The target was a putative inosine-5'-monophosphate dehydrogenase related protein from Pseudomonadota.

Target sequence: MPQRTIRDVIRDQHILTTSEESTVRQAVRRMADTRVGAIMVIRGGLLVGIFTERDALNRVLAPGLDPDTTPITLVMTPEPRTVSPERPLGYALHLMHTGGFRHLPVVDNGRPVGMVSVRDALGSELSQFERELDDFEHIATSL

Starting minibinder: SLADRIARAIARAAIALIEFLMQLVSYVIPLYGGEKADRVRHERRRLARVRGRLQARLDARDIPVSTAALKGEIADTLDIIANLQDILQ

This is the structural model for those sequences.
């Protein structure tokens, strides 16, 4: 069975980041506009936190905090667990399973280069399979 | 024949995808609660059945396979992926 690396899954990914100086409002607006369930918080290009839709529910909306004035750093998960892009995808899925989280930042020397989620992994694999089907059909019609 | 070789290549590619999907969903079932986990387990069983049919075609060395013969299995695989994407949104 072919083994996928994390780099393969995130290859064409556009990552979603926000500055540590951002408000919750700014972060959730970007998450909603891109339909992404998590946003990475950065300082000087380095990952310092992660903020998810569940954090918005539990740490902002439920306690009644004002997203327009609440800094993202107050409600994010600081220093989240991360993985290198060189690790196998199965390692990332195992960490997410044992840690009970749905999103795992991918970093290279502290810099965010991607994020693993099950939904993104499904989309990536479907795209690869569709390309393979197209390649096989092109060969058949060319001969 | 060329058609047989192409069809077998497609079947092997589909099996590889299905095996990856079964592994992926098995790791994530515990992250999702009751009803979602049940729906994902249902789609995993569908994946296993499609894999079994594809493998049986590959094991039948003396029976040629055509791409037309695989249309159902490919369609089922794509339907399963769409359902999983919908469940896991």
């Amino acid at each position: 069975m072919p083994q996928r690396t994390i780099r393969d899954v995130i290859r064409d990914q556009h990552i979603l980041t926000t500055s540590e100086e951002s408000t919750v409002r700014q972060a959730v607006r970007r998450m909603a506009d891109t339909r992404v369930g998590a946003i990475m918080v950065i300082r000087g290009g380095l990952l310092v936190g992660i903020f998810t839709e569940r954090d918005a529910l539990n740490r902002v909306l439920a306690p009644g905090l004002d997203p327009d004035t609440t800094p993202i750093t107050l409600v994010m998960t600081p220093e989240p667990r991360t993985v290198s892009p060189e690790r196998p995808l199965g390692y990332a899925l195992h960490l997410m399973h044992t840690g009970g989280f749905r999103h795992l930042p991918v970093v290279d020397n502290g810099r965010p280069v991607g994020m693993v989620s099950v939904r993104d992994a499904l989309g990536s694999e479907l795209s690869q399979f569709e390309r393979e089907l197209d390649d096989f059909e092109h060969i058949a019609t060319s001969l | 024949s060329l058609a047989d070789r192409i069809a077998r290549a497609i079947a092997r590619a589909a099996i590889a995808l299905i095996e990856f999907l079964m592994q992926l969903v098995s790791y994530v079932i515990p992250l999702y609660g009751g009803e979602k986990a049940d729906r994902v387990r249902h789609e995993r069983r569908r994946l296993a059945r499609v894999r079994g049919r594809l493998q049986a075609r590959l094991d039948a060395r003396d029976i040629p396979v055509s791409t037309a013969a695989l249309k159902g299995e490919i369609a089922d695989t794509l339907d399963i992926i769409a359902n999983l994407q919908d469940i896991l949104q």

All structures and binding effects described here were predicted by computation, and none was measured at the bench.

The first step was L78Y, in the binder's third helix, and its predicted effect was positive. Leucine had rested against the target's F129, and tyrosine kept that contact while also reaching L126. The binder's A13 met F129 as well. In this pose, the larger ring probably covered more of the hydrophobic face of the target helix. The variant became the running best.

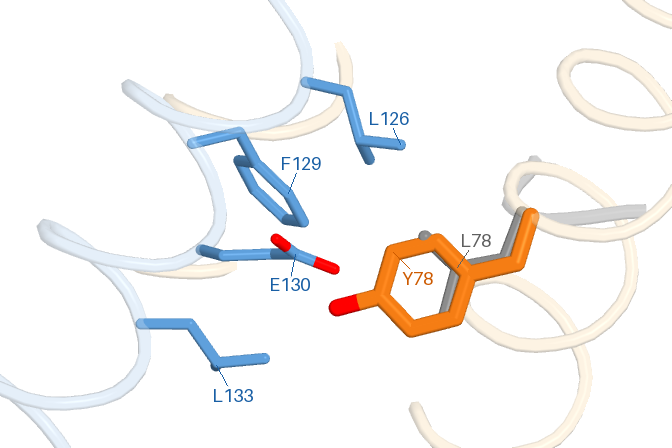
L78Y beside target residues L126, F129, E130 and L133, with the old side chain in gray, the new one in orange and the target's residues in blue. These views use one predicted model apiece and draw its polar contacts as dashes; the description keeps to bonds found in a majority of the models.

F20R+V40F+Y78L, which altered all three helices and returned position 78 to leucine, came out far ahead in the prediction. Where F20 had touched the target's L89 and E125, arginine hydrogen-bonded to Q3 and lay against F129. F40 only grazed the target's L122, and the restored L78 met E130 and L133 instead of L126 and F129. The whole pose had shifted: the binder's I6 moved from the target's A140 to L143, I10 gained I139 and A140, and L2 and A9 lost their contacts. The new seating may explain the gain, but no single mutation could be credited. All three were carried forward.

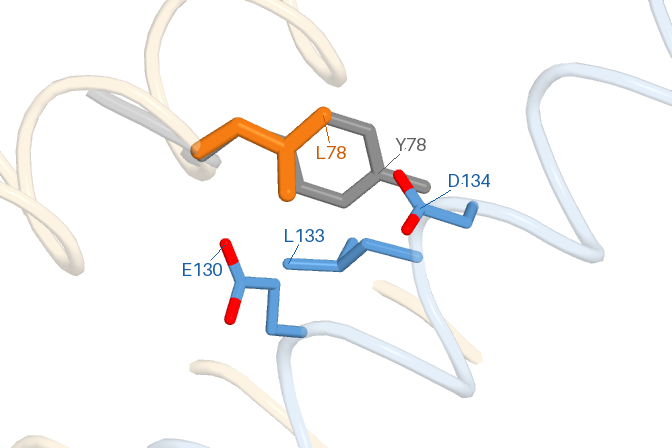
Y78L near target residues E130, L133 and D134, with the old binder laid onto the new pose.

V28L, in the first helix, was predicted to weaken binding. Valine had touched the target's V118 and L122, whereas leucine kept only L122. Nearby, the binder's L24 lost L93, L31 lost M96, and Y27 lost its backbone hydrogen bond to H97. New contacts, including a salt bridge from R20 to the target's E132, did not compensate. Leucine branches farther from the backbone than valine, and that shape may have unsettled its neighbors. Valine stayed.

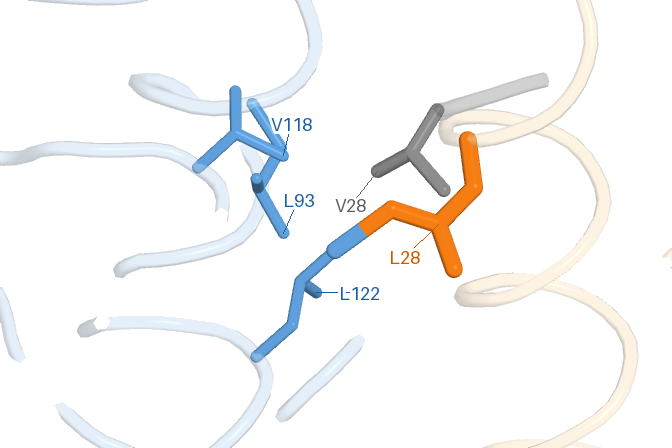
V28L with target residues L93, V118 and L122.

With A14V, also in the first helix, predicted binding was essentially unchanged. Valine preserved alanine's contact with the target's F136 and added L133. There seemed to be room for a larger side chain but little reward for filling it, and the mutation was not kept.

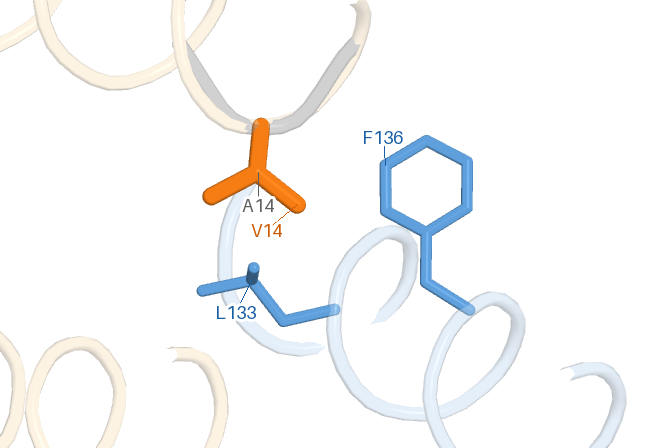
A14V with target residues L133 and F136.

The next step, Y27W, gave a variant predicted to bind more tightly. Near the end of the first helix, tryptophan met the same target residues as tyrosine, L93, H94 and H97, and retained the backbone hydrogen bond to H97. The unchanged partners did not explain the gain, although the broader indole ring may have covered the leucine and histidines more fully. This design became the running best.

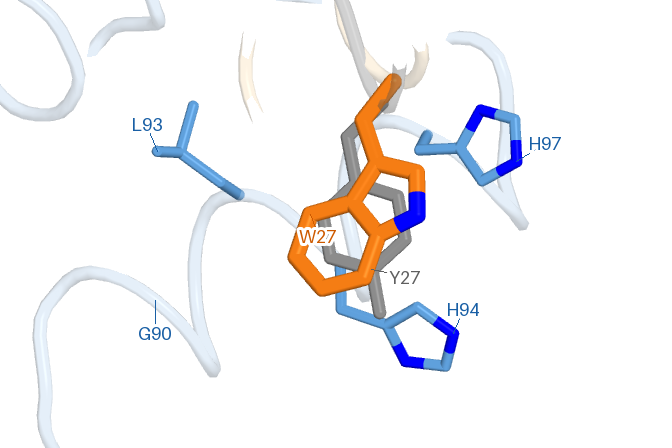
Y27W with target residues G90, L93, H94 and H97.

I81Y, in the third helix, came out far behind in the prediction. Isoleucine had sat among the target's L126, F129 and E130. Tyrosine added a hydrogen bond to E130 but lost F129, and farther along the helix the salt bridge from the binder's K71 to the target's E137 disappeared. Despite some new hydrophobic contacts elsewhere, the long, rigid ring probably fitted poorly where a compact side chain had let the helices lie together. The running best kept I81.

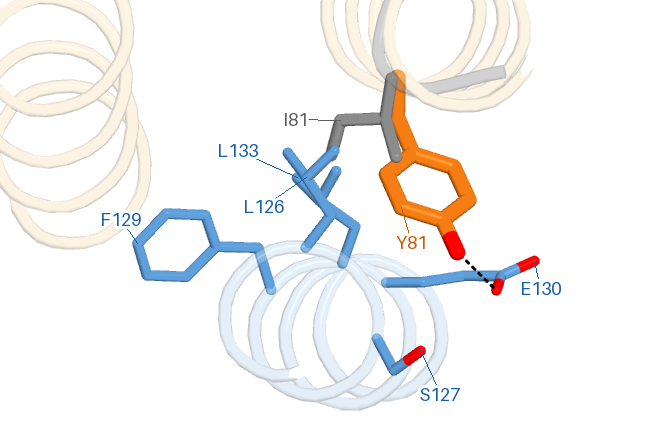
I81Y with target residues L126, S127, F129, E130 and L133.

For Y32L+F40D+L88V, the predicted effect was negative. In the loop after the first helix, Y32 had lain against the target's R102 and V118, while leucine merely brushed R102. Aspartate at position 40 gave up a marginal contact with L122. At the end of the third helix, V88 held the backbone hydrogen bond to the target's R119 and the contact with L122, but no longer nestled against R119. The binder's L24 also lost L93 and L122. Smaller side chains plausibly left this end of the interface less well covered, though their separate costs could not be told apart. None was retained.

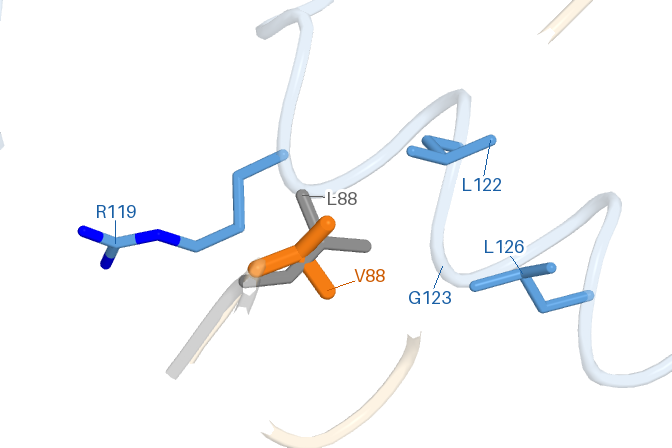
L88V with target residues R119, L122, G123 and L126.

P30A+I74S+L84D was predicted to weaken binding greatly. The variant could not be placed reliably on the target, so only the old contacts offered clues. P30 had scarcely reached the target's H97, but in the third helix I74 had fitted against L133, F136 and E137, and L84 against L126. A small polar serine and a charged aspartate would both be poor partners for these largely hydrophobic patches. That was a likely cause, although no mutation was tested alone, and the set was dropped.

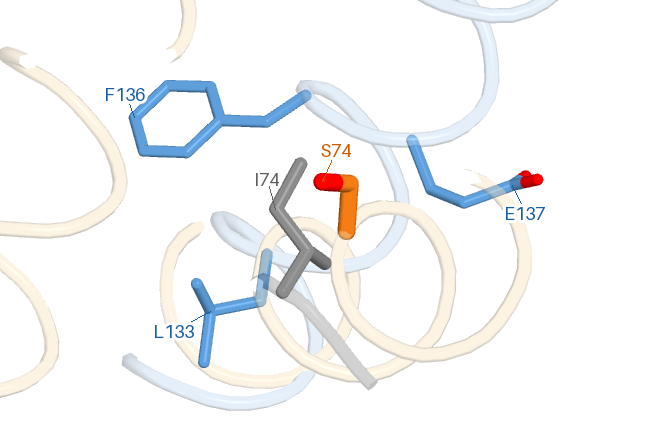
I74S near target residues L133, F136 and E137, with the variant laid onto the earlier design's pose.

T77M, in the third helix, came out level with the running best in the prediction. Methionine touched the target's L133, as threonine had. The binder's L17 gained F136 and L21 gained L126, while A14 lost F136. The longer side chain apparently offered no net advantage and was not adopted.

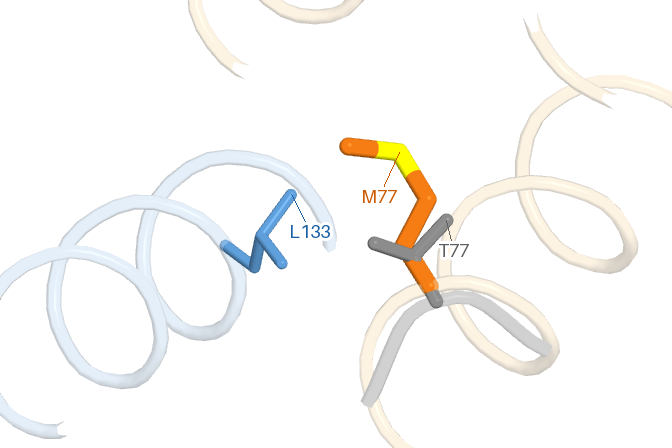
T77M with target residue L133.

The predicted effect of K71R, earlier in the same helix, was neutral. Arginine preserved the salt bridge to the target's E137 and the contact with A140, but leaned on T141 without lysine's hydrogen bond, and the binder's T67 lost A140. Either positive side chain seemed able to serve the glutamate, and lysine remained.

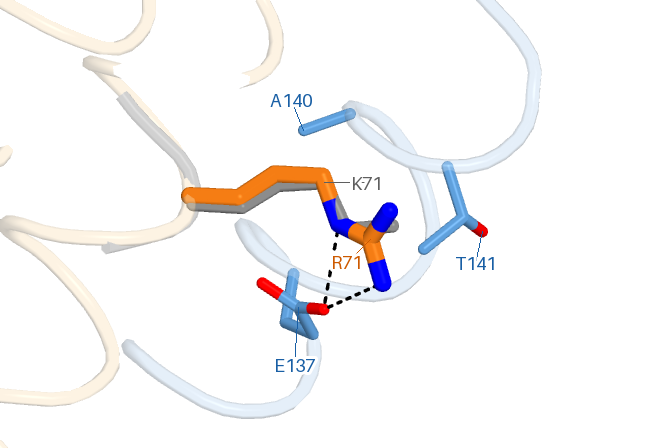
K71R with target residues E137, A140 and T141.

I6N, near the start of the first helix, made no appreciable difference to predicted binding. Asparagine touched the target's terminal L143 just as isoleucine had, suggesting that this peripheral contact depended little on hydrophobicity. The running best was unchanged.

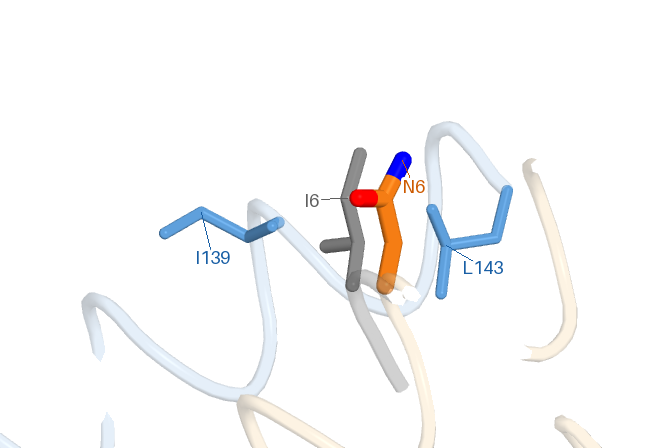
I6N with target residues I139 and L143.

The T77I variant was predicted to bind about as tightly as the running best. Isoleucine still met only the target's L133, and the binder's A14 lost F136. As with methionine, a more hydrophobic residue here brought no evident benefit, so threonine stayed.

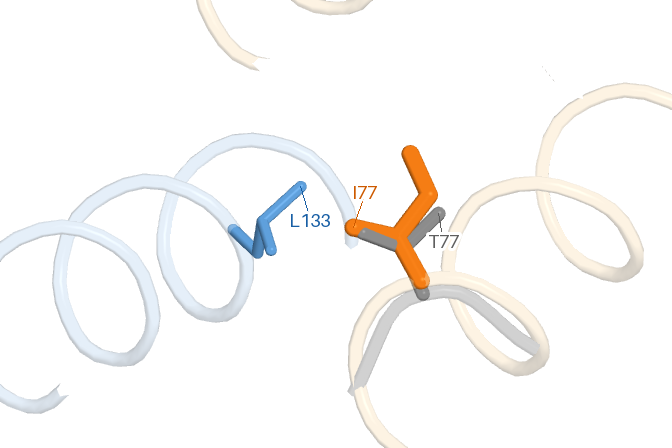
T77I with target residue L133.

A7E, in the first helix, came out neither ahead nor behind in the prediction. Alanine had made glancing contact with the target's L143, and glutamate had no persistent partner. The charge was probably tolerated because it could remain in solvent. It was not carried forward.

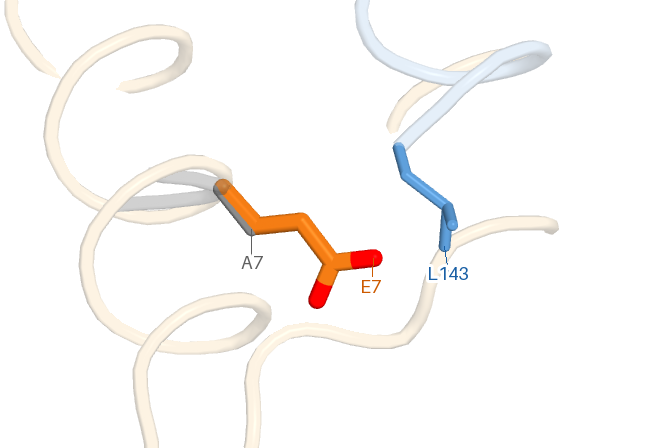
A7E with target residue L143.

Q85R, late in the third helix, left predicted binding about the same. Arginine kept glutamine's contact with the target's L126 and added a hydrogen bond to S127 and a salt bridge to E130. Such bonds may only have repaid the cost of shedding water and ordering a flexible side chain. Glutamine was retained.

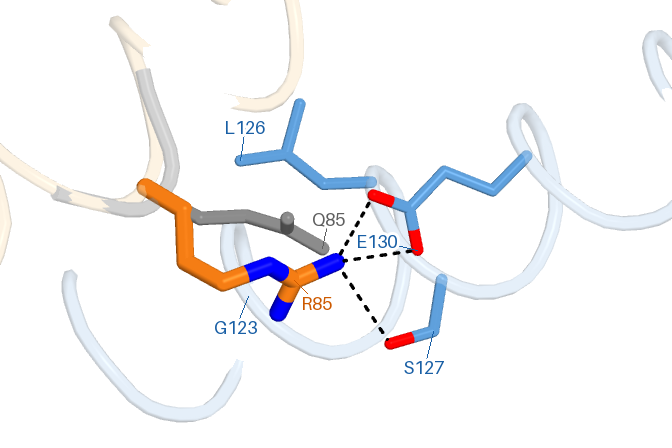
Q85R with target residues G123, L126, S127 and E130.

For V28I, the predicted effect was negligible. Isoleucine kept the target's V118 and L122, whereas leucine had lost V118. Since isoleucine and leucine are the same size, the comparison suggested that this site favored branching next to the backbone, a feature valine shares. V28 remained.

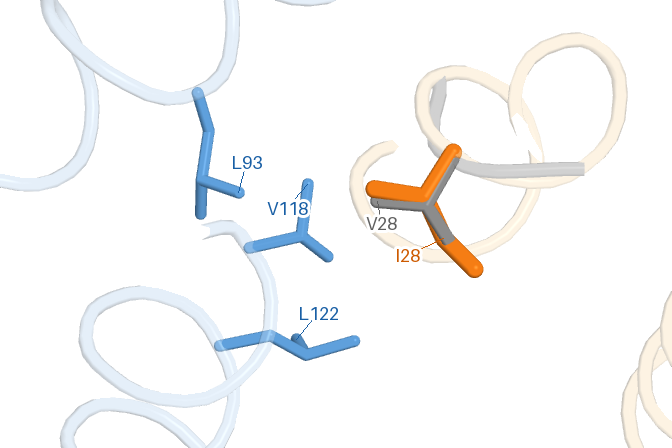
V28I with target residues L93, V118 and L122.

A14V+L78K+D86A was predicted neither to strengthen nor to weaken binding. V14 again added the target's L133, and position 86 had no lasting contact before or after. K78 kept the target's L133, left E130 and formed salt bridges with D134 and E137, while the binder's K71 lost its own bridge to E137. The lysines may have competed for that glutamate, offsetting any gain. These mutations were not kept.

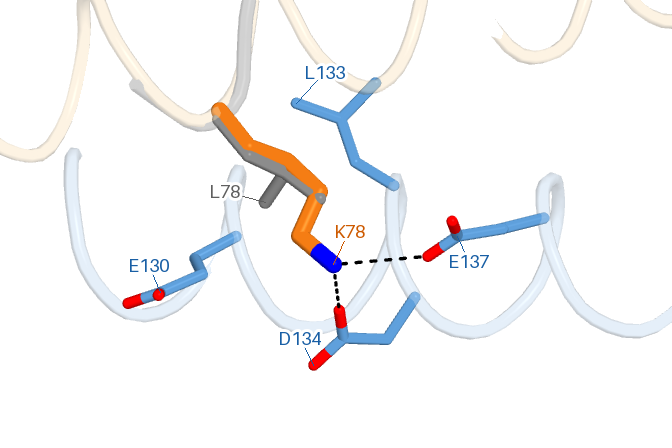
L78K with target residues E130, L133, D134 and E137.

The best design overall was the one reached at the Y27W step. It differed from the start by F20R+Y27W+V40F and came out far ahead of it in the prediction.

Final minibinder: SLADRIARAIARAAIALIERLMQLVSWVIPLYGGEKADRFRHERRRLARVRGRLQARLDARDIPVSTAALKGEIADTLDIIANLQDILQ

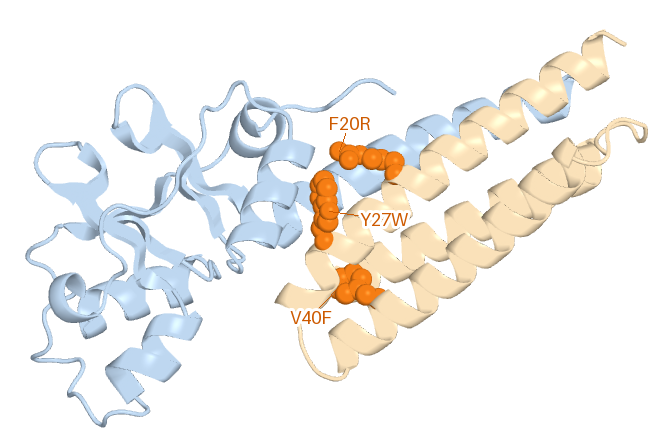
The whole final complex, with the target in pale blue, the binder in pale orange and the side chains that differ from the start as orange spheres.

Taken together, the predictions favored a binder whose first and third helices laid hydrophobic side chains along the target's L122, L126, F129, L133 and F136. The binder's I10, L17, L21, L24, I74, I81, L84 and L88 supplied much of that surface. At one end, the favored residues were tryptophan at 27 against the target's L93, H94 and H97, and valine or isoleucine at 28 against V118 and L122, with the binder's L31 and Y32 covering the region around R102. Toward the other end, lysine or arginine at 71 paired with the target's E137. R20 and F40 were favored as part of a combined change that shifted the pose.

Binder positions 6, 7, 14, 77 and 85 tolerated the substitutions tried, and new salt bridges brought no clear predicted gain. The changes to avoid were leucine at 28, tyrosine at 81 and, on the evidence of combined mutations only, polar residues at 74 and 84 or smaller ones at 32, 40 and 88.